# Substitutions in a nanobody against a Shewanella glutamine amidotransferase domain-containing protein

The target was a glutamine amidotransferase domain-containing protein from Shewanella.

Target sequence: MMPVFVVMQTNLQAYGEVHDTLDNRWAGFFIQAGILPIYLPNNLDVATAMLSSDIARGAIFTGGGEYSLDASDTRSQLERLVMDWSVQHGYPLIGVCRGMQAMLLYKGAQLRPCLGQVCAQQQILFCQQVIKVNSYHQFECINIPAEFEVIGTGDNGMVKAVKGKQLSWLAIMWHPERLMPQRKQDLQLFNQFLTQGAVCKD

Starting nanobody, numbered sequentially along the chain: QVQLVETGGGLVQPGGSLKLSCAASGSLSRFSSVGWYRQAPGKQRELVATMVSTGETASEDSVKGRFTISRDNAKNTVYLQMNSLKPEDTAVYYCNAIPKNYEEIQYWGQGTQVTVSS

Predicted complex (target, then binder):
Amino acid sequence: MMPVFVVMQTNLQAYGEVHDTLDNRWAGFFIQAGILPIYLPNNLDVATAMLSSDIARGAIFTGGGEYSLDASDTRSQLERLVMDWSVQHGYPLIGVCRGMQAMLLYKGAQLRPCLGQVCAQQQILFCQQVIKVNSYHQFECINIPAEFEVIGTGDNGMVKAVKGKQLSWLAIMWHPERLMPQRKQDLQLFNQFLTQGAVCKD
Amino acid sequence: QVQLVETGGGLVQPGGSLKLSCAASGSLSRFSSVGWYRQAPGKQRELVATMVSTGETASEDSVKGRFTISRDNAKNTVYLQMNSLKPEDTAVYYCNAIPKNYEEIQYWGQGTQVTVSS
């Protein structure tokens, strides 16, 4: 079981309480992918201490929720902290959906509203193969920075996945944890990328 | 749990106008998008117009320039202004809302009938 830091969602409760949350289908995905998740709370001091502990050498942004363009909320600040740590150490980072948006905006991409991207199933081109995945996003990434290679596209060339050309970064717009059943190829993708940096390999 | 209730449907002659309303049981700020879909008999439900949380809108090509989505956050209400109505606009119109933190769940109203005929 490979230890990996996992950034949690935040969830605003009815009376303004903020809870750290995570869709529990992620736990099933992590165990099948050989990942031991080490959850980072949305507290910058605790997360800094955990990142400095060297207890894990990779991270995952699990998505869920909208990305705030001003990035002033604690979750966005935590994601920046993790991205800085990933860049500094050369550690792998995977972003899912909102996580992809955070990673690409960190490097200068932009977000644009999009239609028709909330659906249980769509076909995309990923690593030059047609695959069937879900889509649950209202914004797409545009003006993809040169540091990234586009490795997945949807209709009209909408960017659905990128990899870092030099950074050990992988980002996807579909939610592999929400597929039923979860795709074996997604489990292998996460494991192989976090262990070997491999994506789109034979 | 969110309830969406549509009103404003009815019978109208070609070239006429209707304004649909969708009252939400909670704040519209909880949604990543609100929108209107329609379903004609024997056809699949199709997107008509949507508005994302930042206020940007988009419409199906066949209704562009004729239909306008808007919202009133103080009243937790979404509107569809339909102008220059055509017989092919005849359908049940459904209000839709997608929550910010769980987009896989969509909320739907019961629908309101719009009939365009002479």

Every structure here, and every verdict on binding, came from computation rather than measurement.

## Round 1: S32G/V52I/E103D

The predicted effect of S32G/V52I/E103D on binding was a reduction, so we kept the starting design as the parent sequence. In CDR1, S32 had touched target E66 and hydrogen-bonded to target Q138. V52 in CDR2 had rested on target P113 and F139, and E103 in CDR3 on target Y136. The variant had no reliable pose, leaving the cause open.

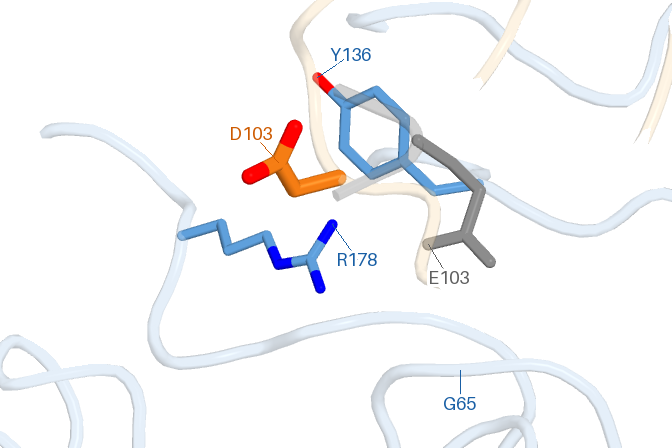
E103D overlaid on the earlier pose near target G65, Y136 and R178, with the old side chain gray, the new one orange and target residues blue. The close-ups each come from a single predicted structure, whose polar contacts are dashed; the text follows the consensus of the predictions, so the two can differ.

## Round 2: S33N/T54V/E104G

S33N/T54V/E104G was expected to lower affinity sharply. S33 had hydrogen-bonded to target Q138, T54 had grazed target F139, and E104 had formed salt bridges with target R25 and R178. Glycine cannot pair with those arginines, a plausible cost, but with three substitutions and no dependable pose we could not assign blame.

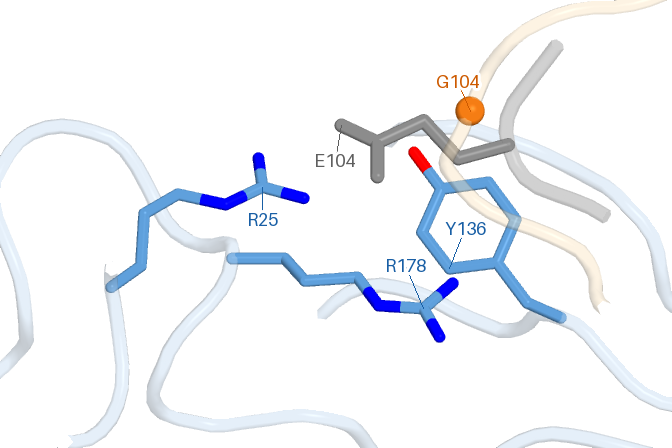
E104G overlaid on the earlier pose beside target R25, Y136 and R178.

## Round 3: N101Q

For N101Q, the prediction was improved affinity. The CDR3 asparagine had only brushed target Q9, T10, N11 and G65. Glutamine, one methylene longer, hydrogen-bonded to the backbone of target T10, so the extra reach probably helped. We carried it forward.

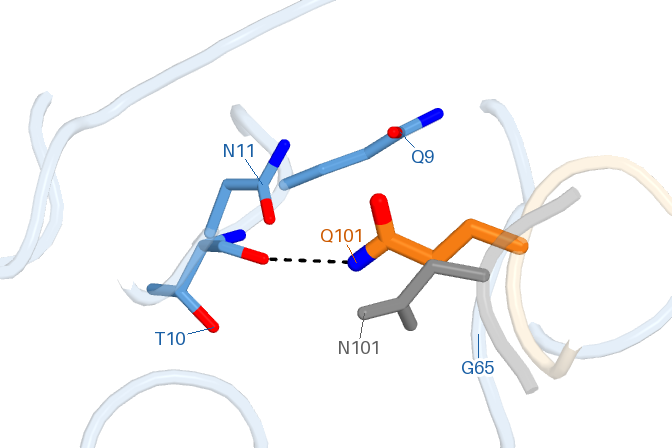
N101Q among target Q9, T10, N11 and G65.

## Round 4: E56L

Taken on its own, E56L appeared to disfavor binding in the model. E56 in CDR2 had lain against target P113. Leucine might seem a natural partner for proline, but the variant found no convincing pose. Perhaps this position needed a polar tip.

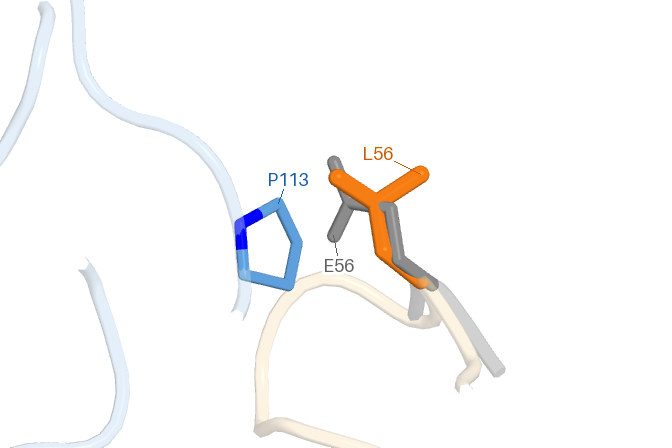
E56L next to target P113.

## Round 5: E103Y

The E103Y variant looked, computationally, neither better nor worse than the parent sequence. Glutamate had contacted target Y136 and formed a salt bridge with target R178. Tyrosine gave up that bridge, hydrogen-bonded to target E66 and spread across target Y136, H137 and Q138. The trade apparently balanced, and we kept the glutamate.

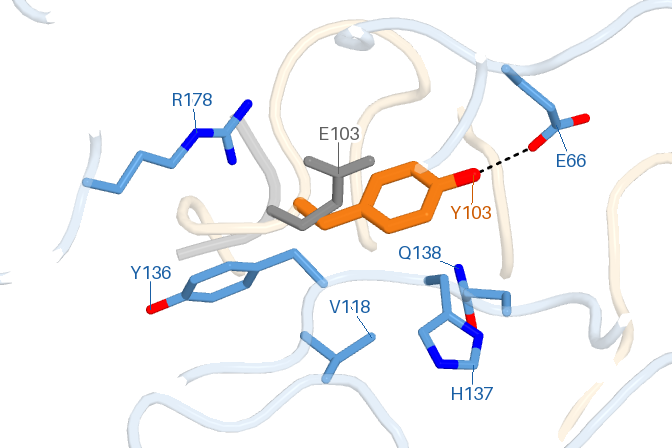
E103Y with target E66, V118, Y136, H137, Q138 and R178.

## Round 6: T50I/A58P/E103Y

T50I/A58P/E103Y was predicted to bind far more strongly than the parent sequence, and replaced it. In CDR2, I50 and P58 met target L115, as their predecessors had, but offered more hydrocarbon surface. Y103 bonded to target E66 again and also reached target V118. Since E103Y alone had been neutral, the gain seemed to need one or both CDR2 substitutions, possibly working with the tyrosine.

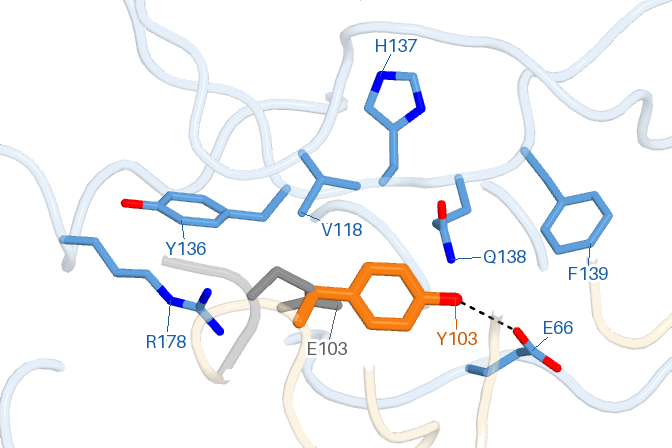
E103Y with target E66, V118, Y136, H137, Q138, F139 and R178.

## Round 7: T54G

The computed effect of T54G was a large reduction in binding. Threonine had by now settled against target F139, whereas glycine made no lasting contact. Binder Y102 and Y103 also lost packing on target N11 and V118, respectively. Removing the side chain probably cost both local contact and loop rigidity.

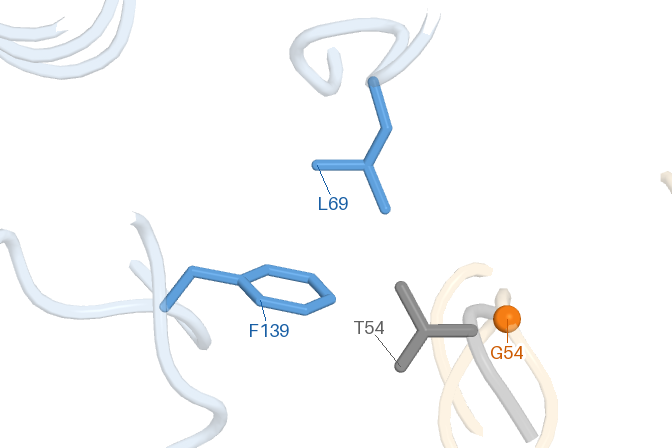
T54G near target L69 and F139.

## Round 8: I50L/T54I/S59L

I50L/T54I/S59L was expected to lower affinity. L50 only skimmed target L115, where isoleucine had packed, and L59 lost serine's faint contact with that residue. I54 kept target F139 and added target L69, but extra hydrophobic contact there was evidently not enough to carry the set.

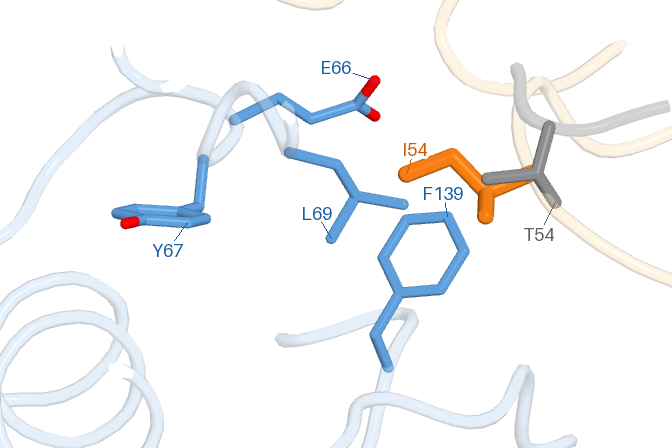
T54I with target E66, Y67, L69 and F139.

## Round 9: Q106I

For Q106I, the prediction was weaker affinity. The CDR3 glutamine had lightly touched target V118 and C119, and isoleucine grazed only V118. Further along the loop, Q101 lost a hydrogen bond to the backbone of target L12, and Y102 traded target N11 for R25. The cost may therefore have been indirect.

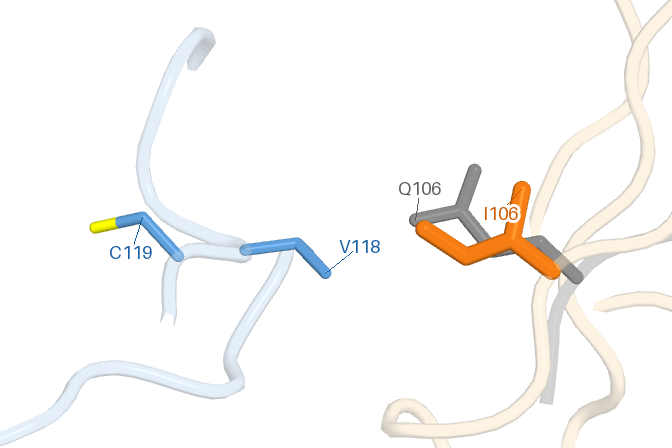
Q106I beside target V118 and C119.

## Round 10: K100S/Q101Y/Y103N

Taken together, K100S/Q101Y/Y103N appeared to disfavor modelled binding. S100 lost lysine's packing and backbone hydrogen bond with target E66. Y101 left target N11 and L12 for T10, G64, G65 and R75. N103 bonded to target R178 and the Y136 backbone but lacked the ring's broad coverage. The new polar contacts apparently did not repay these losses.

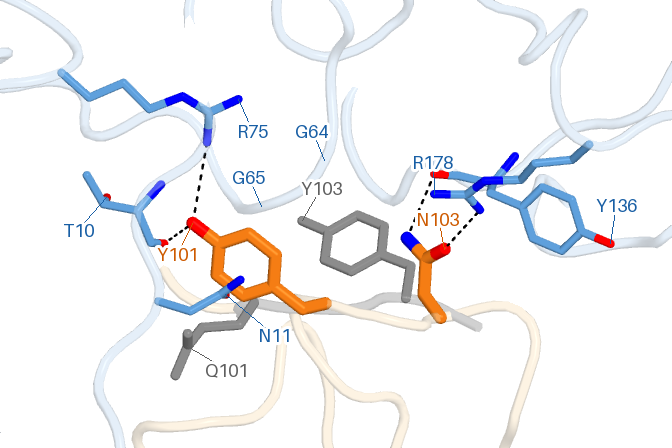
Y103N and Q101Y with target T10, N11, G64, G65, R75, Y136 and R178.

## Round 11: Y102N

The Y102N variant looked like a better binder in the prediction and became the parent sequence. This CDR3 tyrosine had packed against target Q9 and N11 and hydrogen-bonded to N11, yet asparagine held no persistent contact. The contacts did not explain the gain.

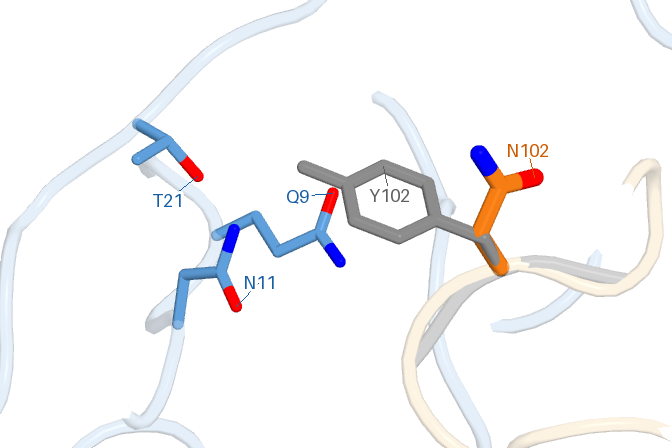
Y102N near target Q9, N11 and T21.

## Round 12: S32G

S32G was predicted to bind about as strongly as the parent sequence. Serine's hydrogen bonds to target E66 and Q138 faded to slight contacts, while Y103 gained a bond to target Q138 and packing on target V118, perhaps compensating. We retained serine.

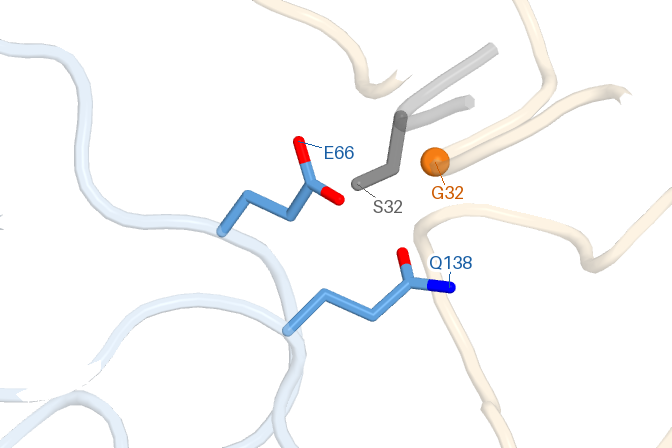
S32G beside target E66 and Q138.

## Round 13: I50G/V52F/P58I

The predicted effect of I50G/V52F/P58I was neutral, and the parent sequence stood. G50 lost target L115, while I58 kept it but let go of target P113. The larger F52 covered target Q138 as well as P113 and F139. Bulk added at one position may have offset bulk removed at another.

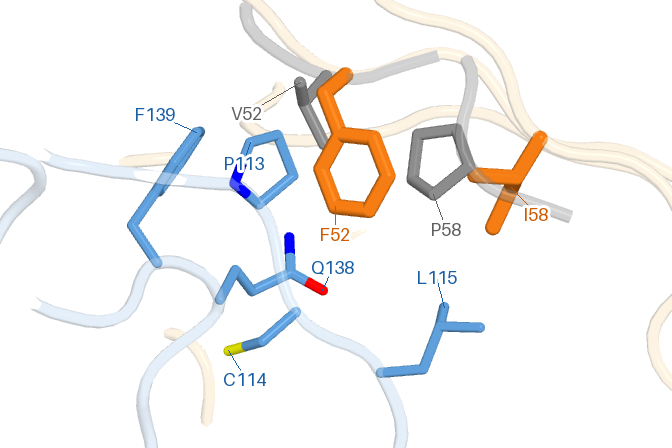
V52F and P58I with target P113, C114, L115, Q138 and F139.

## Round 14: S33N/I98V/Y103D

S33N/I98V/Y103D was expected to lower affinity greatly. N33 lost serine's hydrogen bond to target Q138, while V98 in CDR3 still met target V118. D103 formed a salt bridge with target R178 but surrendered tyrosine's contacts with target E66 and Y136 through Q138. That lost surface was a likely contributor, though it was not isolated.

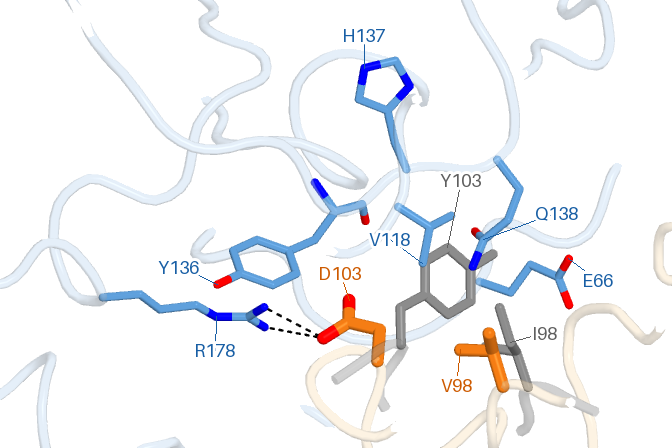
Y103D and I98V with target E66, V118, Y136, H137, Q138 and R178.

## Round 15: P58A/Q101Y/Y103E

For P58A/Q101Y/Y103E, the prediction was much weaker affinity. A58 kept target L115 but lost P113, and Y101 lost glutamine's hydrogen bonds to target N11 and L12. E103 replaced the ring's packing with a negative charge near target E66, which was probably repulsive. Any of the three could have contributed.

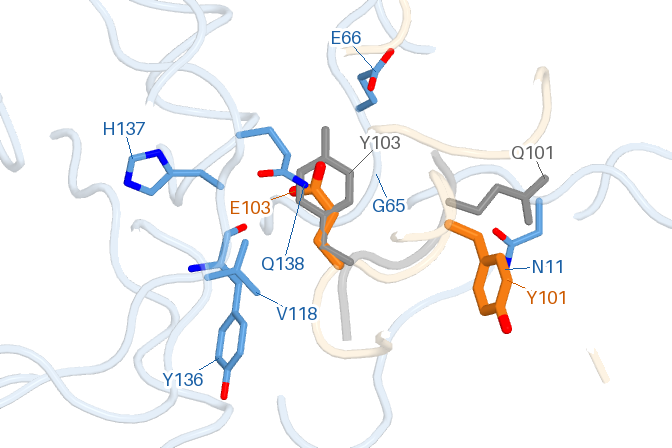
Y103E and Q101Y with target N11, G65, E66, V118, Y136, H137 and Q138.

## Round 16: T54R/Y103Q/E104D

As a set, T54R/Y103Q/E104D appeared to disfavor binding strongly in the model. R54 still lay against target L69 and F139, and D104 preserved the salt bridges to target R25 and R178. Q103, however, only grazed the surface that tyrosine had covered. That made it the most visible suspect, without clearing the other two.

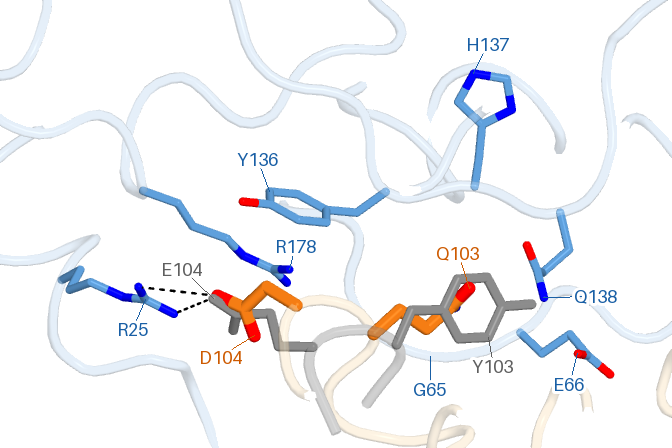
Y103Q and E104D with target R25, G65, E66, Y136, H137, Q138 and R178.

## Round 17: S33Q/V34F/E56Q

The S33Q/V34F/E56Q variant looked like a better binder by computation, and we adopted it. Q33 kept the hydrogen bond to target Q138, Q56 stayed on target P113, and CDR1 position 34 made no stable contact before or after. V52 and Y103 gained contacts with target Q138, while K100 left target E66. A tighter fit around Q138 may have helped, but no single substitution could take the credit.

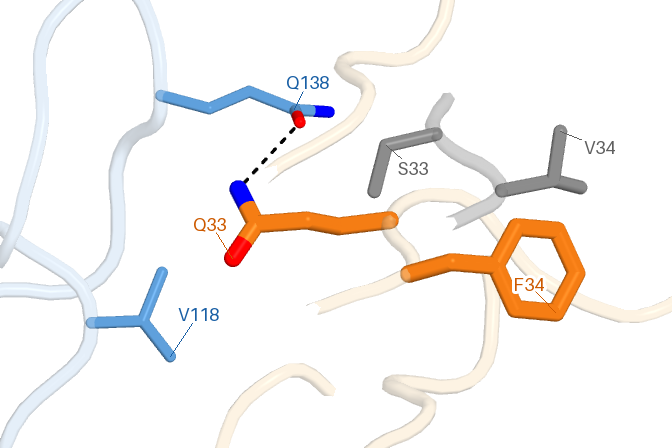
S33Q and V34F with target V118 and Q138.

## What this target wants from a binder

The best design came from round 17. It had a confidently modelled interface and was predicted to bind far better than the start.

Its sequence: QVQLVETGGGLVQPGGSLKLSCAASGSLSRFSQFGWYRQAPGKQRELVAIMVSTGQTPSEDSVKGRFTISRDNAKNTVYLQMNSLKPEDTAVYYCNAIPKQNYEIQYWGQGTQVTVSS

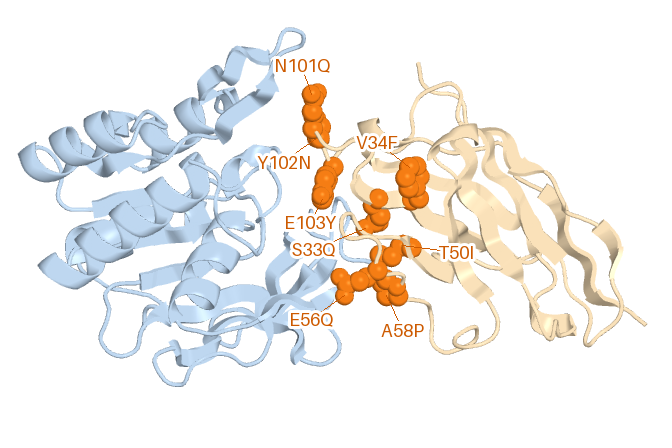
The final complex, with the target pale blue, the binder pale orange and side chains that differ from the start as orange spheres.

The predictions favored nonpolar side chains over target P113, L115, V118 and F139, supplied by binder L47 in the framework, I50, V52, P58 and I98. They also favored threonine at 54, against target F139, and a long polar side chain at 56, over target P113. Around target E66 and Q138, the favored design offered hydrogen bonds from S32, Q33 and S53, although S32 appeared dispensable.

In CDR3, the predictions favored glutamine at 101 and 106, and asparagine over tyrosine at 102, though none was a main contact in the final model. Tyrosine at 103 spanned target E66 and Y136 through Q138. It was neutral alone, but every later set that removed it fared worse. An acid at 104 paired with target R25 and R178, despite the nearby target D23.

The predictions argued against glycine at 54, leucine at 56 and isoleucine at 106. Less certainly, since these came only in combinations, they discouraged asparagine at 33, tyrosine at 101, losing the ring at 103 once I50 and P58 were in place, and removing the charge at 104.